User: A valine in one of the target's helices offers the binder both its side chain and its backbone. The target is an HTH hxlR-type domain-containing protein from unclassified Theionarchaea, possibly just one domain of it, and the design is a 75-residue minibinder.

Target: MEDKDIREFHKVLGLTATVDILKSIEQGKGQYKDFLQIAGVAIINRRIRQLIDIRIIEHHFEREHKRREWYTLTKKGKRVVKAINRLEEAFQKE

Starting binder: SYVVKRIEARGLAFELMKDDEGRYFVDMKLTVPLDEVEVDFNDLAGDIWEYATPEYDDLDEALRAFEEWVRRILQ

The predicted pose of the binder on its target:
């Protein structure tokens, strides 16, 4: 179970658009339209489903005031993005 | 994944893709900034947000789906 989750995480992390979508959400650009500047509809939808399934992001929908949809990082997601940033810094440092 | 067929119109690109496992799917991308797209996204909202990404083993079936997607969005 836990090994399967880690394998899926590694797979998803390496797929097109994953890190860009996560960073977009971290920067407060978590609406679907924000992701259209990163990738096509098919890729975005696949990544969103994958990231929700491994509990990195969550979907919010509000109908009462306006029809609004947006995505946020979970507590796990925030830790993961922070680690990604540190990993990238380690790679870039000479 | 790679592009088998592409049609561009009104600030959009429709692409028939083949993934690394040999299956086909249709994708749609912006080719201009979002505010320059010549399609009303209010009309597209259901198709975009709830678009299932069907995969096809058969190229002819994928091509028919591709052509239907293009026709539906561009009318």
């Amino acid at each position: 179970m836990e090994d399967k989750d880690i394998r899926e995480f590694h797979k998803v992390l390496g797929l097109t658009a994953t890190v860009d979508i996560l960073k977009s959400i971290e920067q407060g650009k978590g609406q679907y339209k924000d992701f259209l500047q990163i990738a096509g509809v098919a890729i975005i939808n696949r990544r969103i489903r994958q990231l929700i399934d491994i509990r990195i992001i969550e979907h919010h929908f509000e109908r009462e005031h306006k029809r609004r949809e947006w995505y946020t990082l979970t507590k796990k997601g925030k830790r993961v993005v922070k680690a990604i940033n540190r990993l990238e810094e380690a790679f870039q440092k000479e | 994944s790679y592009v088998v067929k592409r049609i561009e119109a009104r600030g959009l690109a429709f692409e028939l893709m083949k993934d690394d496992e040999g299956r086909y799917f249709v994708d749609m991308k912006l080719t201009v900034p979002l505010d320059e797209v010549e399609v009303d996204f209010n009309d597209l909202a259901g198709d975009i947000w709830e678009y299932a990404t069907p995969e096809y083993d058969d190229l002819d079936e994928a091509l028919r789906a591709f052509e239907e997607w293009v026709r539906r969005i561009l009318q």

How do they meet?

Reply: Every structure and outcome here is a computed prediction, with nothing measured. That valine is the target's V41. The binder's third strand runs past it, with M28 making a backbone hydrogen bond to it and D27 bonding to the backbone of the target's V41 and A42. The binder's L30, L34 and F41 lie against the target's K33 and L36, while its first helix covers Y32 and V41. Each candidate is compared with the parent, the best design so far.

User: What does K to E at position 29 do?

Reply: It ties with the parent in silico and is dropped. This strand lysine rests on the target's G40, which glutamate only grazes. Neither that contact nor the positive charge seems essential.

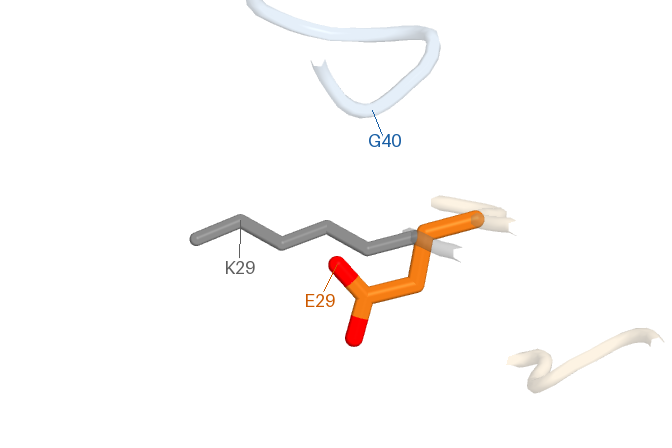
K to E at position 29 by the target's G40, with the old side chain gray, the new one orange and target residues blue. Each close-up shows one of several predicted models, with close polar atoms joined by dashes; the description keeps to bonds found in a majority of the models.

User: And M to E at position 28?

Reply: Performance is level, so methionine stays. The pose shifts and packing on the target's V41 is lost, but the backbone hydrogen bond survives, as it needs no particular side chain.

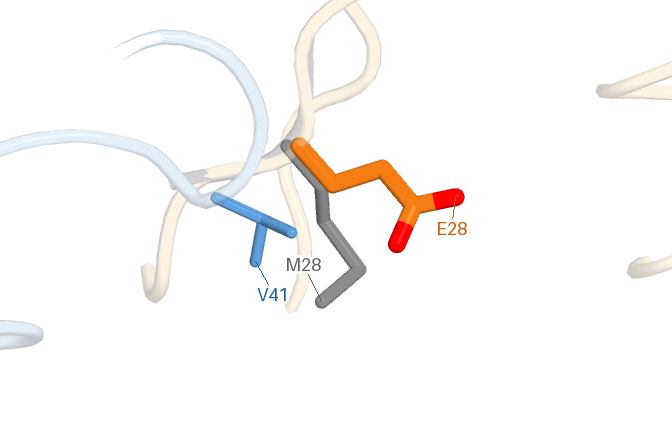
M to E at position 28 by the target's V41.

User: What about I to W at position 48, in the first helix?

Reply: Nothing much changes, and the parent stands. Isoleucine touches the target's Y32 and V41, while tryptophan finds no lasting contact, so that packing looks dispensable.

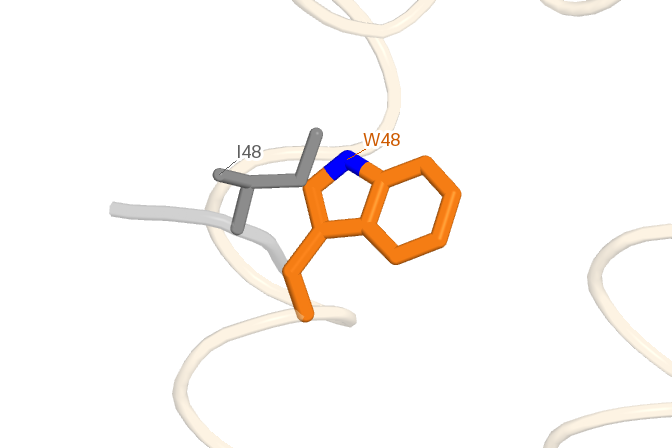
I to W at position 48, with the old binder laid onto the new pose.

User: Suppose we combine D to W at position 27, F to L at 41 and A to R at 52.

Reply: The candidate underperforms badly in silico, with no reliable pose. Tryptophan lacks the carboxylate that suits the target's backbone at V41 and A42, leucine shrinks a side chain resting on its L36, and arginine brings positive charge near its R49. Any of these could be responsible.

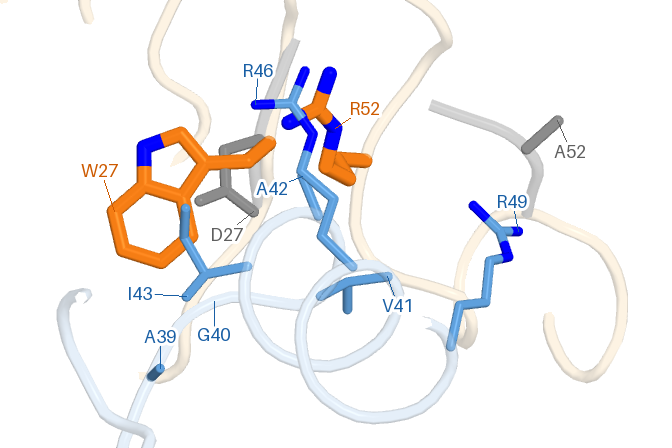
D to W at position 27 and A to R at 52, laid onto the parent's pose by the target's A39 to I43, R46 and R49.

User: How does G to P at position 46 fare?

Reply: It outperforms the parent by a wide margin in silico and takes its place. Neither residue holds a steady target contact from this loop. Elsewhere, the binder's F41, W49 and A52 gain the target's Y32, N45 and V41 respectively, while some other contacts go. Replacing a flexible glycine may steady the loop before the helix.

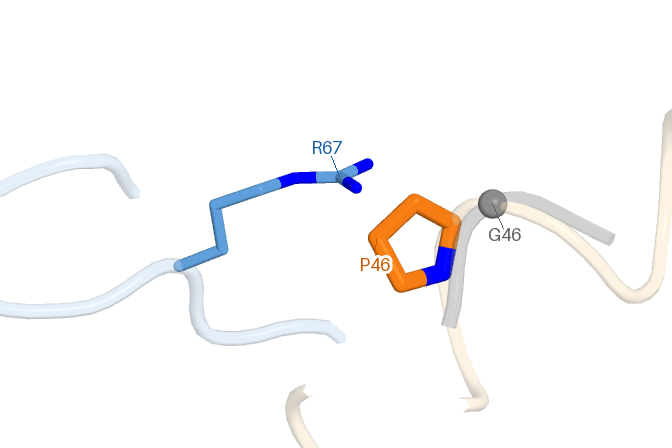
G to P at position 46 near the target's R67.

User: What happens with W to M at position 49?

Reply: The result is a draw, and tryptophan remains. It lies against the target's Y32, N45 and I48, whereas methionine touches Y32 and E69. Another sizeable hydrophobic side chain apparently serves here.

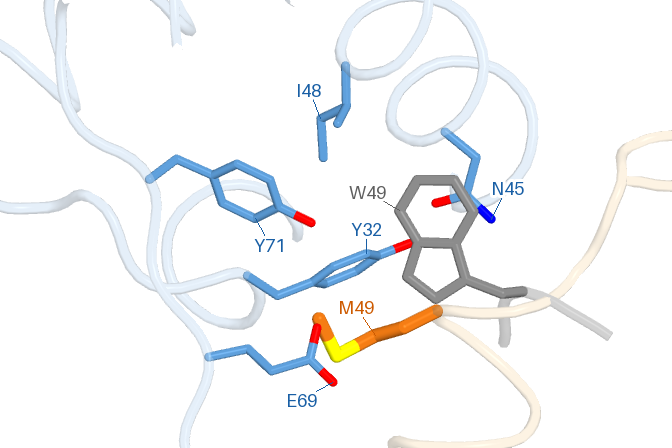
W to M at position 49 among the target's Y32, N45, I48, E69 and Y71.

User: And P to R at position 46?

Reply: This candidate matches the parent, which keeps its proline. Arginine has no steady target contact either. The earlier gain may therefore owe more to removing glycine than to proline's ring.

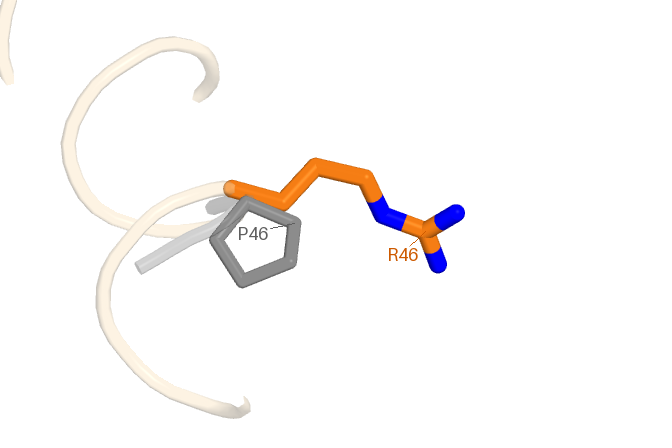
P to R at position 46, with the old binder laid onto the new pose.

User: What of M to Q at position 28, L to V at 30 and F to I at 41 together?

Reply: In silico, they underperform heavily. The pose moves, though glutamine keeps the contacts with the target's V41 and valine still meets its L36. Isoleucine loses phenylalanine's hold on the target's Y32, K33 and L36. That is a plausible cause, but the edits are not separated.

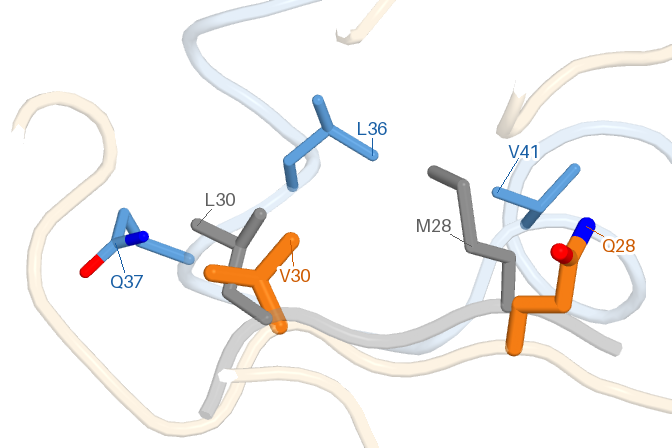
M to Q at position 28 and L to V at 30 by the target's L36, Q37 and V41.

User: How about K to R at position 29?

Reply: It outperforms in silico and becomes the parent. Lysine now only brushes the target's G40, while arginine settles against A39, and the binder's F25 gains the target's I43 and R46. Since glutamate was tolerated earlier, arginine's reach may matter more than its charge.

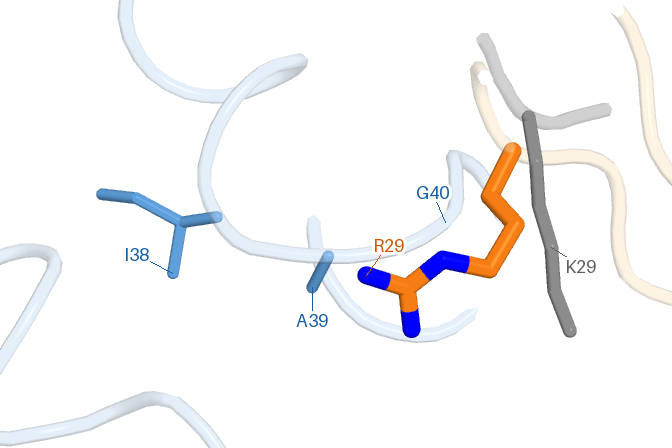
K to R at position 29 by the target's I38, A39 and G40.

User: What does Y to R at position 2 do?

Reply: The candidate underperforms sharply in silico. Neither side chain engages the target from the first strand, yet the pose shifts and the binder's F25 and R29 lose contacts. An effect on the binder's own fold is possible, but direct contacts offer no explanation.

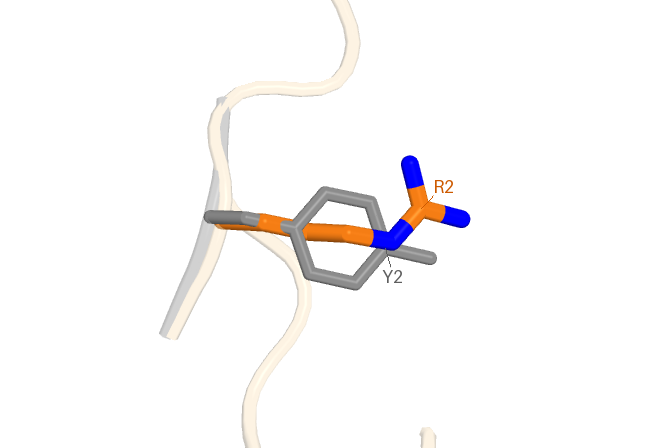
Y to R at position 2, with the old binder laid onto the new pose.

User: And V to L at position 26?

Reply: Leucine underperforms in silico. Both residues only skim the target's A42, so the cause is unclear, though valine's branched shape generally suits a strand better.

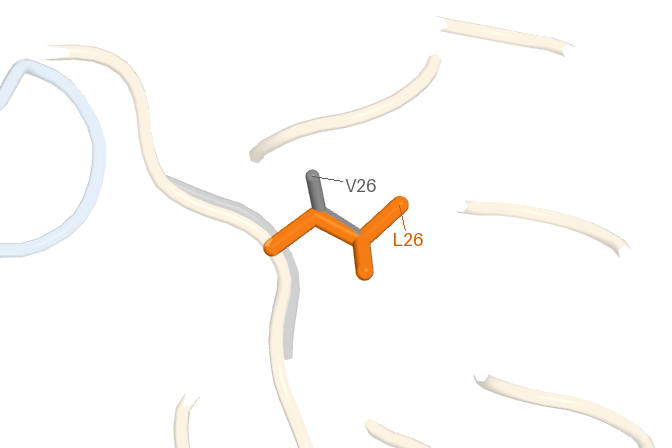
V to L at position 26.

User: What about Y to W at position 51?

Reply: It underperforms by a lot in silico. This helix tyrosine has no steady target contact in the parent, and tryptophan reaches the target's V41. The added contact brings no net benefit, perhaps because the larger ring fits poorly.

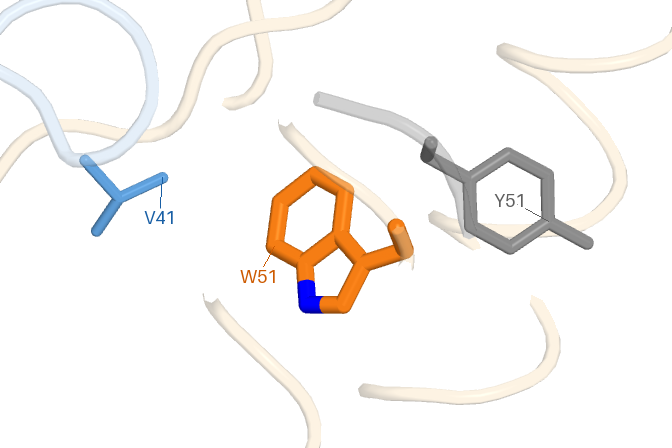
Y to W at position 51 by the target's V41.

User: And A to W at position 52?

Reply: In silico, the candidate underperforms severely. Alanine sits against the target's A42, and its backbone bonds to the target's R46. Tryptophan only grazes N45 and R49 in a shifted pose, suggesting too little room for it.

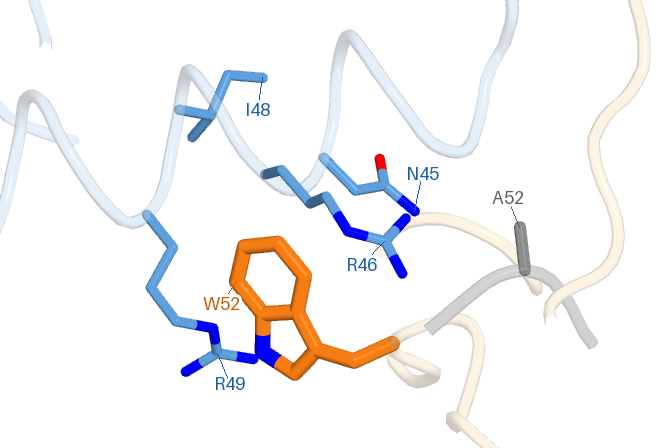
A to W at position 52 by the target's N45, R46, I48 and R49, with the old binder laid onto the new pose.

User: How do E to L at position 15, E to Q at 21 and D to E at 35 fare together?

Reply: They outperform the parent in silico, and all are carried forward. Position 15 is in the second strand and the others are in loops. None of the new residues steadily touches the target, and the old E21 only brushed its K11. The pose shifts, bringing the binder's M28, L30 and L34 onto the target's L36, Q37 and K33 respectively, while R29 leaves the target's A39. The effect looks indirect, and no single edit can be credited.

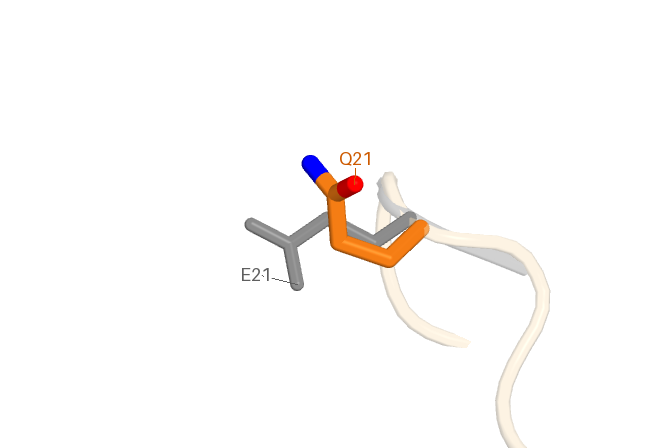
E to Q at position 21, with the old binder laid onto the new pose.

User: What about D to N at position 27, L to F at 30 and L to M at 34?

Reply: This candidate underperforms drastically in silico and has no dependable pose. Asparagine removes the charge facing the target's backbone at V41 and A42, while the other edits reshape packing on its K33, L36 and Q37. Both candidates that replace the binder's D27 lose their pose, which is suggestive, but each carries other edits.

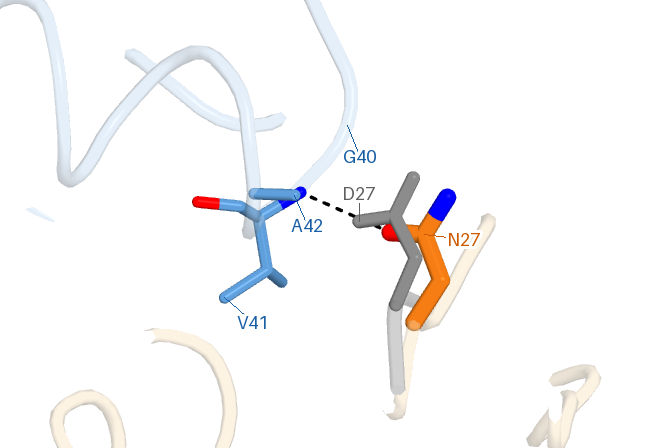
D to N at position 27 by the target's G40, V41 and A42.

User: And W to R at position 49?

Reply: Arginine underperforms greatly in silico. In this parent, tryptophan covers the target's Y32, L36 and V41, and its backbone bonds to N45. Arginine keeps only Y32 and adds a salt bridge to the target's E69. Given methionine's earlier draw, hydrophobic cover seems worth more than that ion pair.

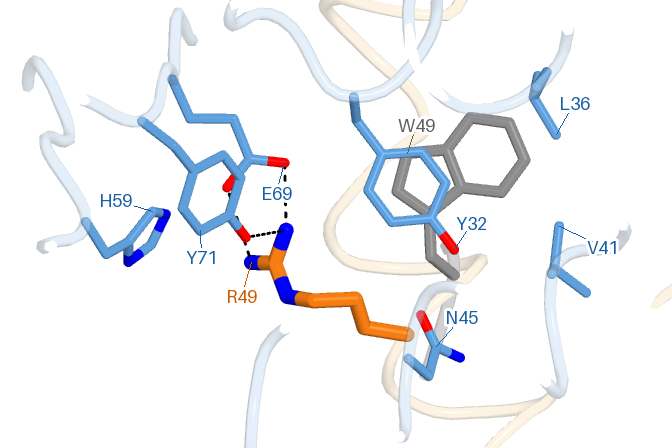
W to R at position 49 among the target's Y32, L36, V41, N45, H59, E69 and Y71.

User: What does A to L at position 52 do?

Reply: It underperforms in silico. Both residues touch the target's V41, but with leucine the binder's T53 loses its hydrogen bond to the target's N45, and W49 comes off L36. As with tryptophan, bulk here probably disturbs how the helix sits.

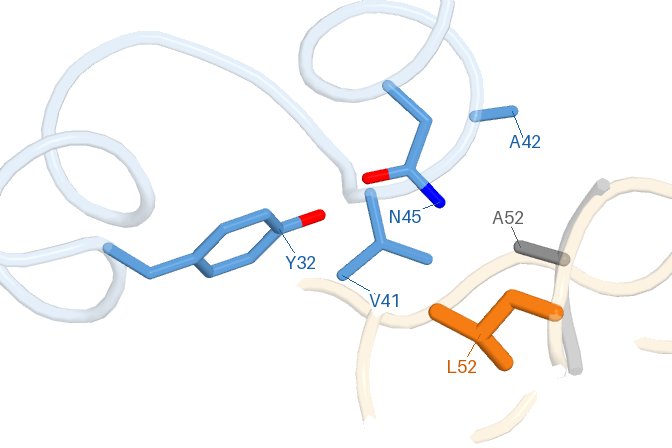
A to L at position 52 by the target's Y32, V41, A42 and N45.

User: How about L to I at position 34?

Reply: The two perform alike, so leucine stays. Isoleucine is similarly sized and hydrophobic, and it keeps this loop against the target's K33 and Q37.

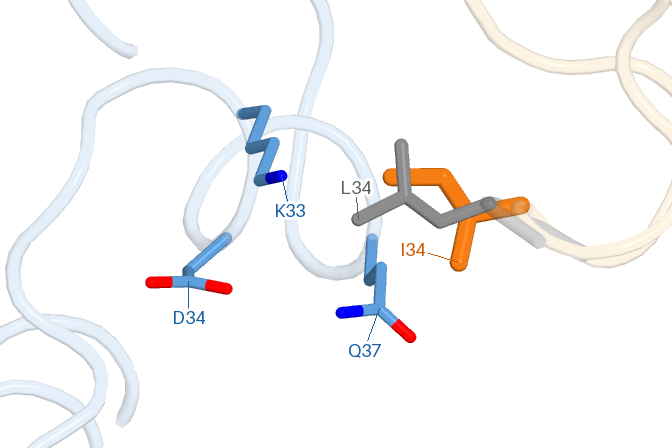
L to I at position 34 by the target's K33, D34 and Q37.

User: And L to D at position 34?

Reply: The candidate underperforms steeply in silico. Aspartate loses the target's K33 and hardly reaches Q37, and the binder's M28 and L30 lose packing too. A short, charged side chain probably covers this surface poorly, and the target's nearby D34 may repel it.

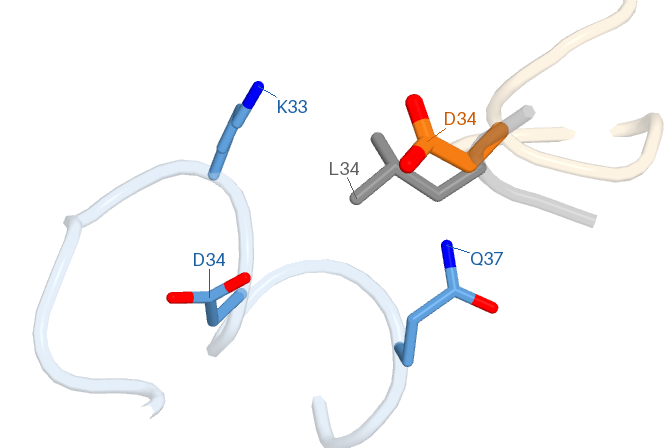
L to D at position 34 by the target's K33, D34 and Q37.

User: Which design is best overall?

Reply: It is the one carrying E to L at position 15, E to Q at 21, K to R at 29, D to E at 35 and G to P at 46. It far outperforms the start in silico, with a confidently predicted interface.

Final binder: SYVVKRIEARGLAFLLMKDDQGRYFVDMRLTVPLEEVEVDFNDLAPDIWEYATPEYDDLDEALRAFEEWVRRILQ

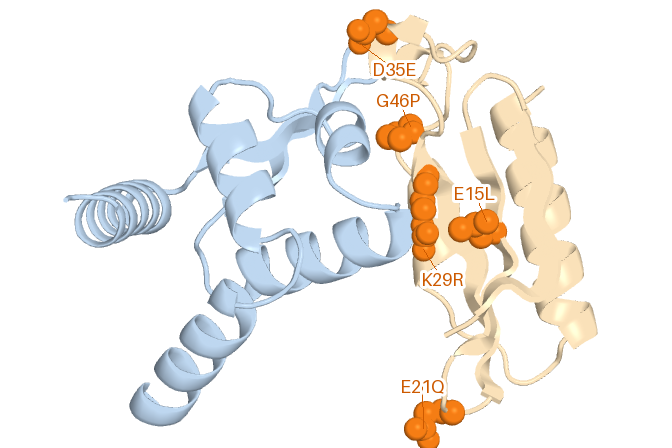
The whole final complex, with the target pale blue, the binder pale orange and side chains that differ from the start as orange spheres.

User: What does this target want from a binder?

Reply: The predictions favor a strand that hydrogen-bonds to the target's backbone at V41 and A42, through the binder's M28 backbone and, probably, an aspartate at 27. They favor hydrophobic cover over the target's Y32, K33, L36, Q37 and V41, supplied by the binder's L30 and F41, leucine or isoleucine at 34, and a large nonpolar residue at 49. Alanine at binder position 52 appears to let the helix sit close, with T53 bonding to the target's N45.

Elsewhere in the binder, they favor proline or arginine over glycine at 46, arginine at 29, and keeping Y2, V26 and Y51. They count against aspartate at 34, arginine at 49 even with its salt bridge, and extra bulk at 51 or 52.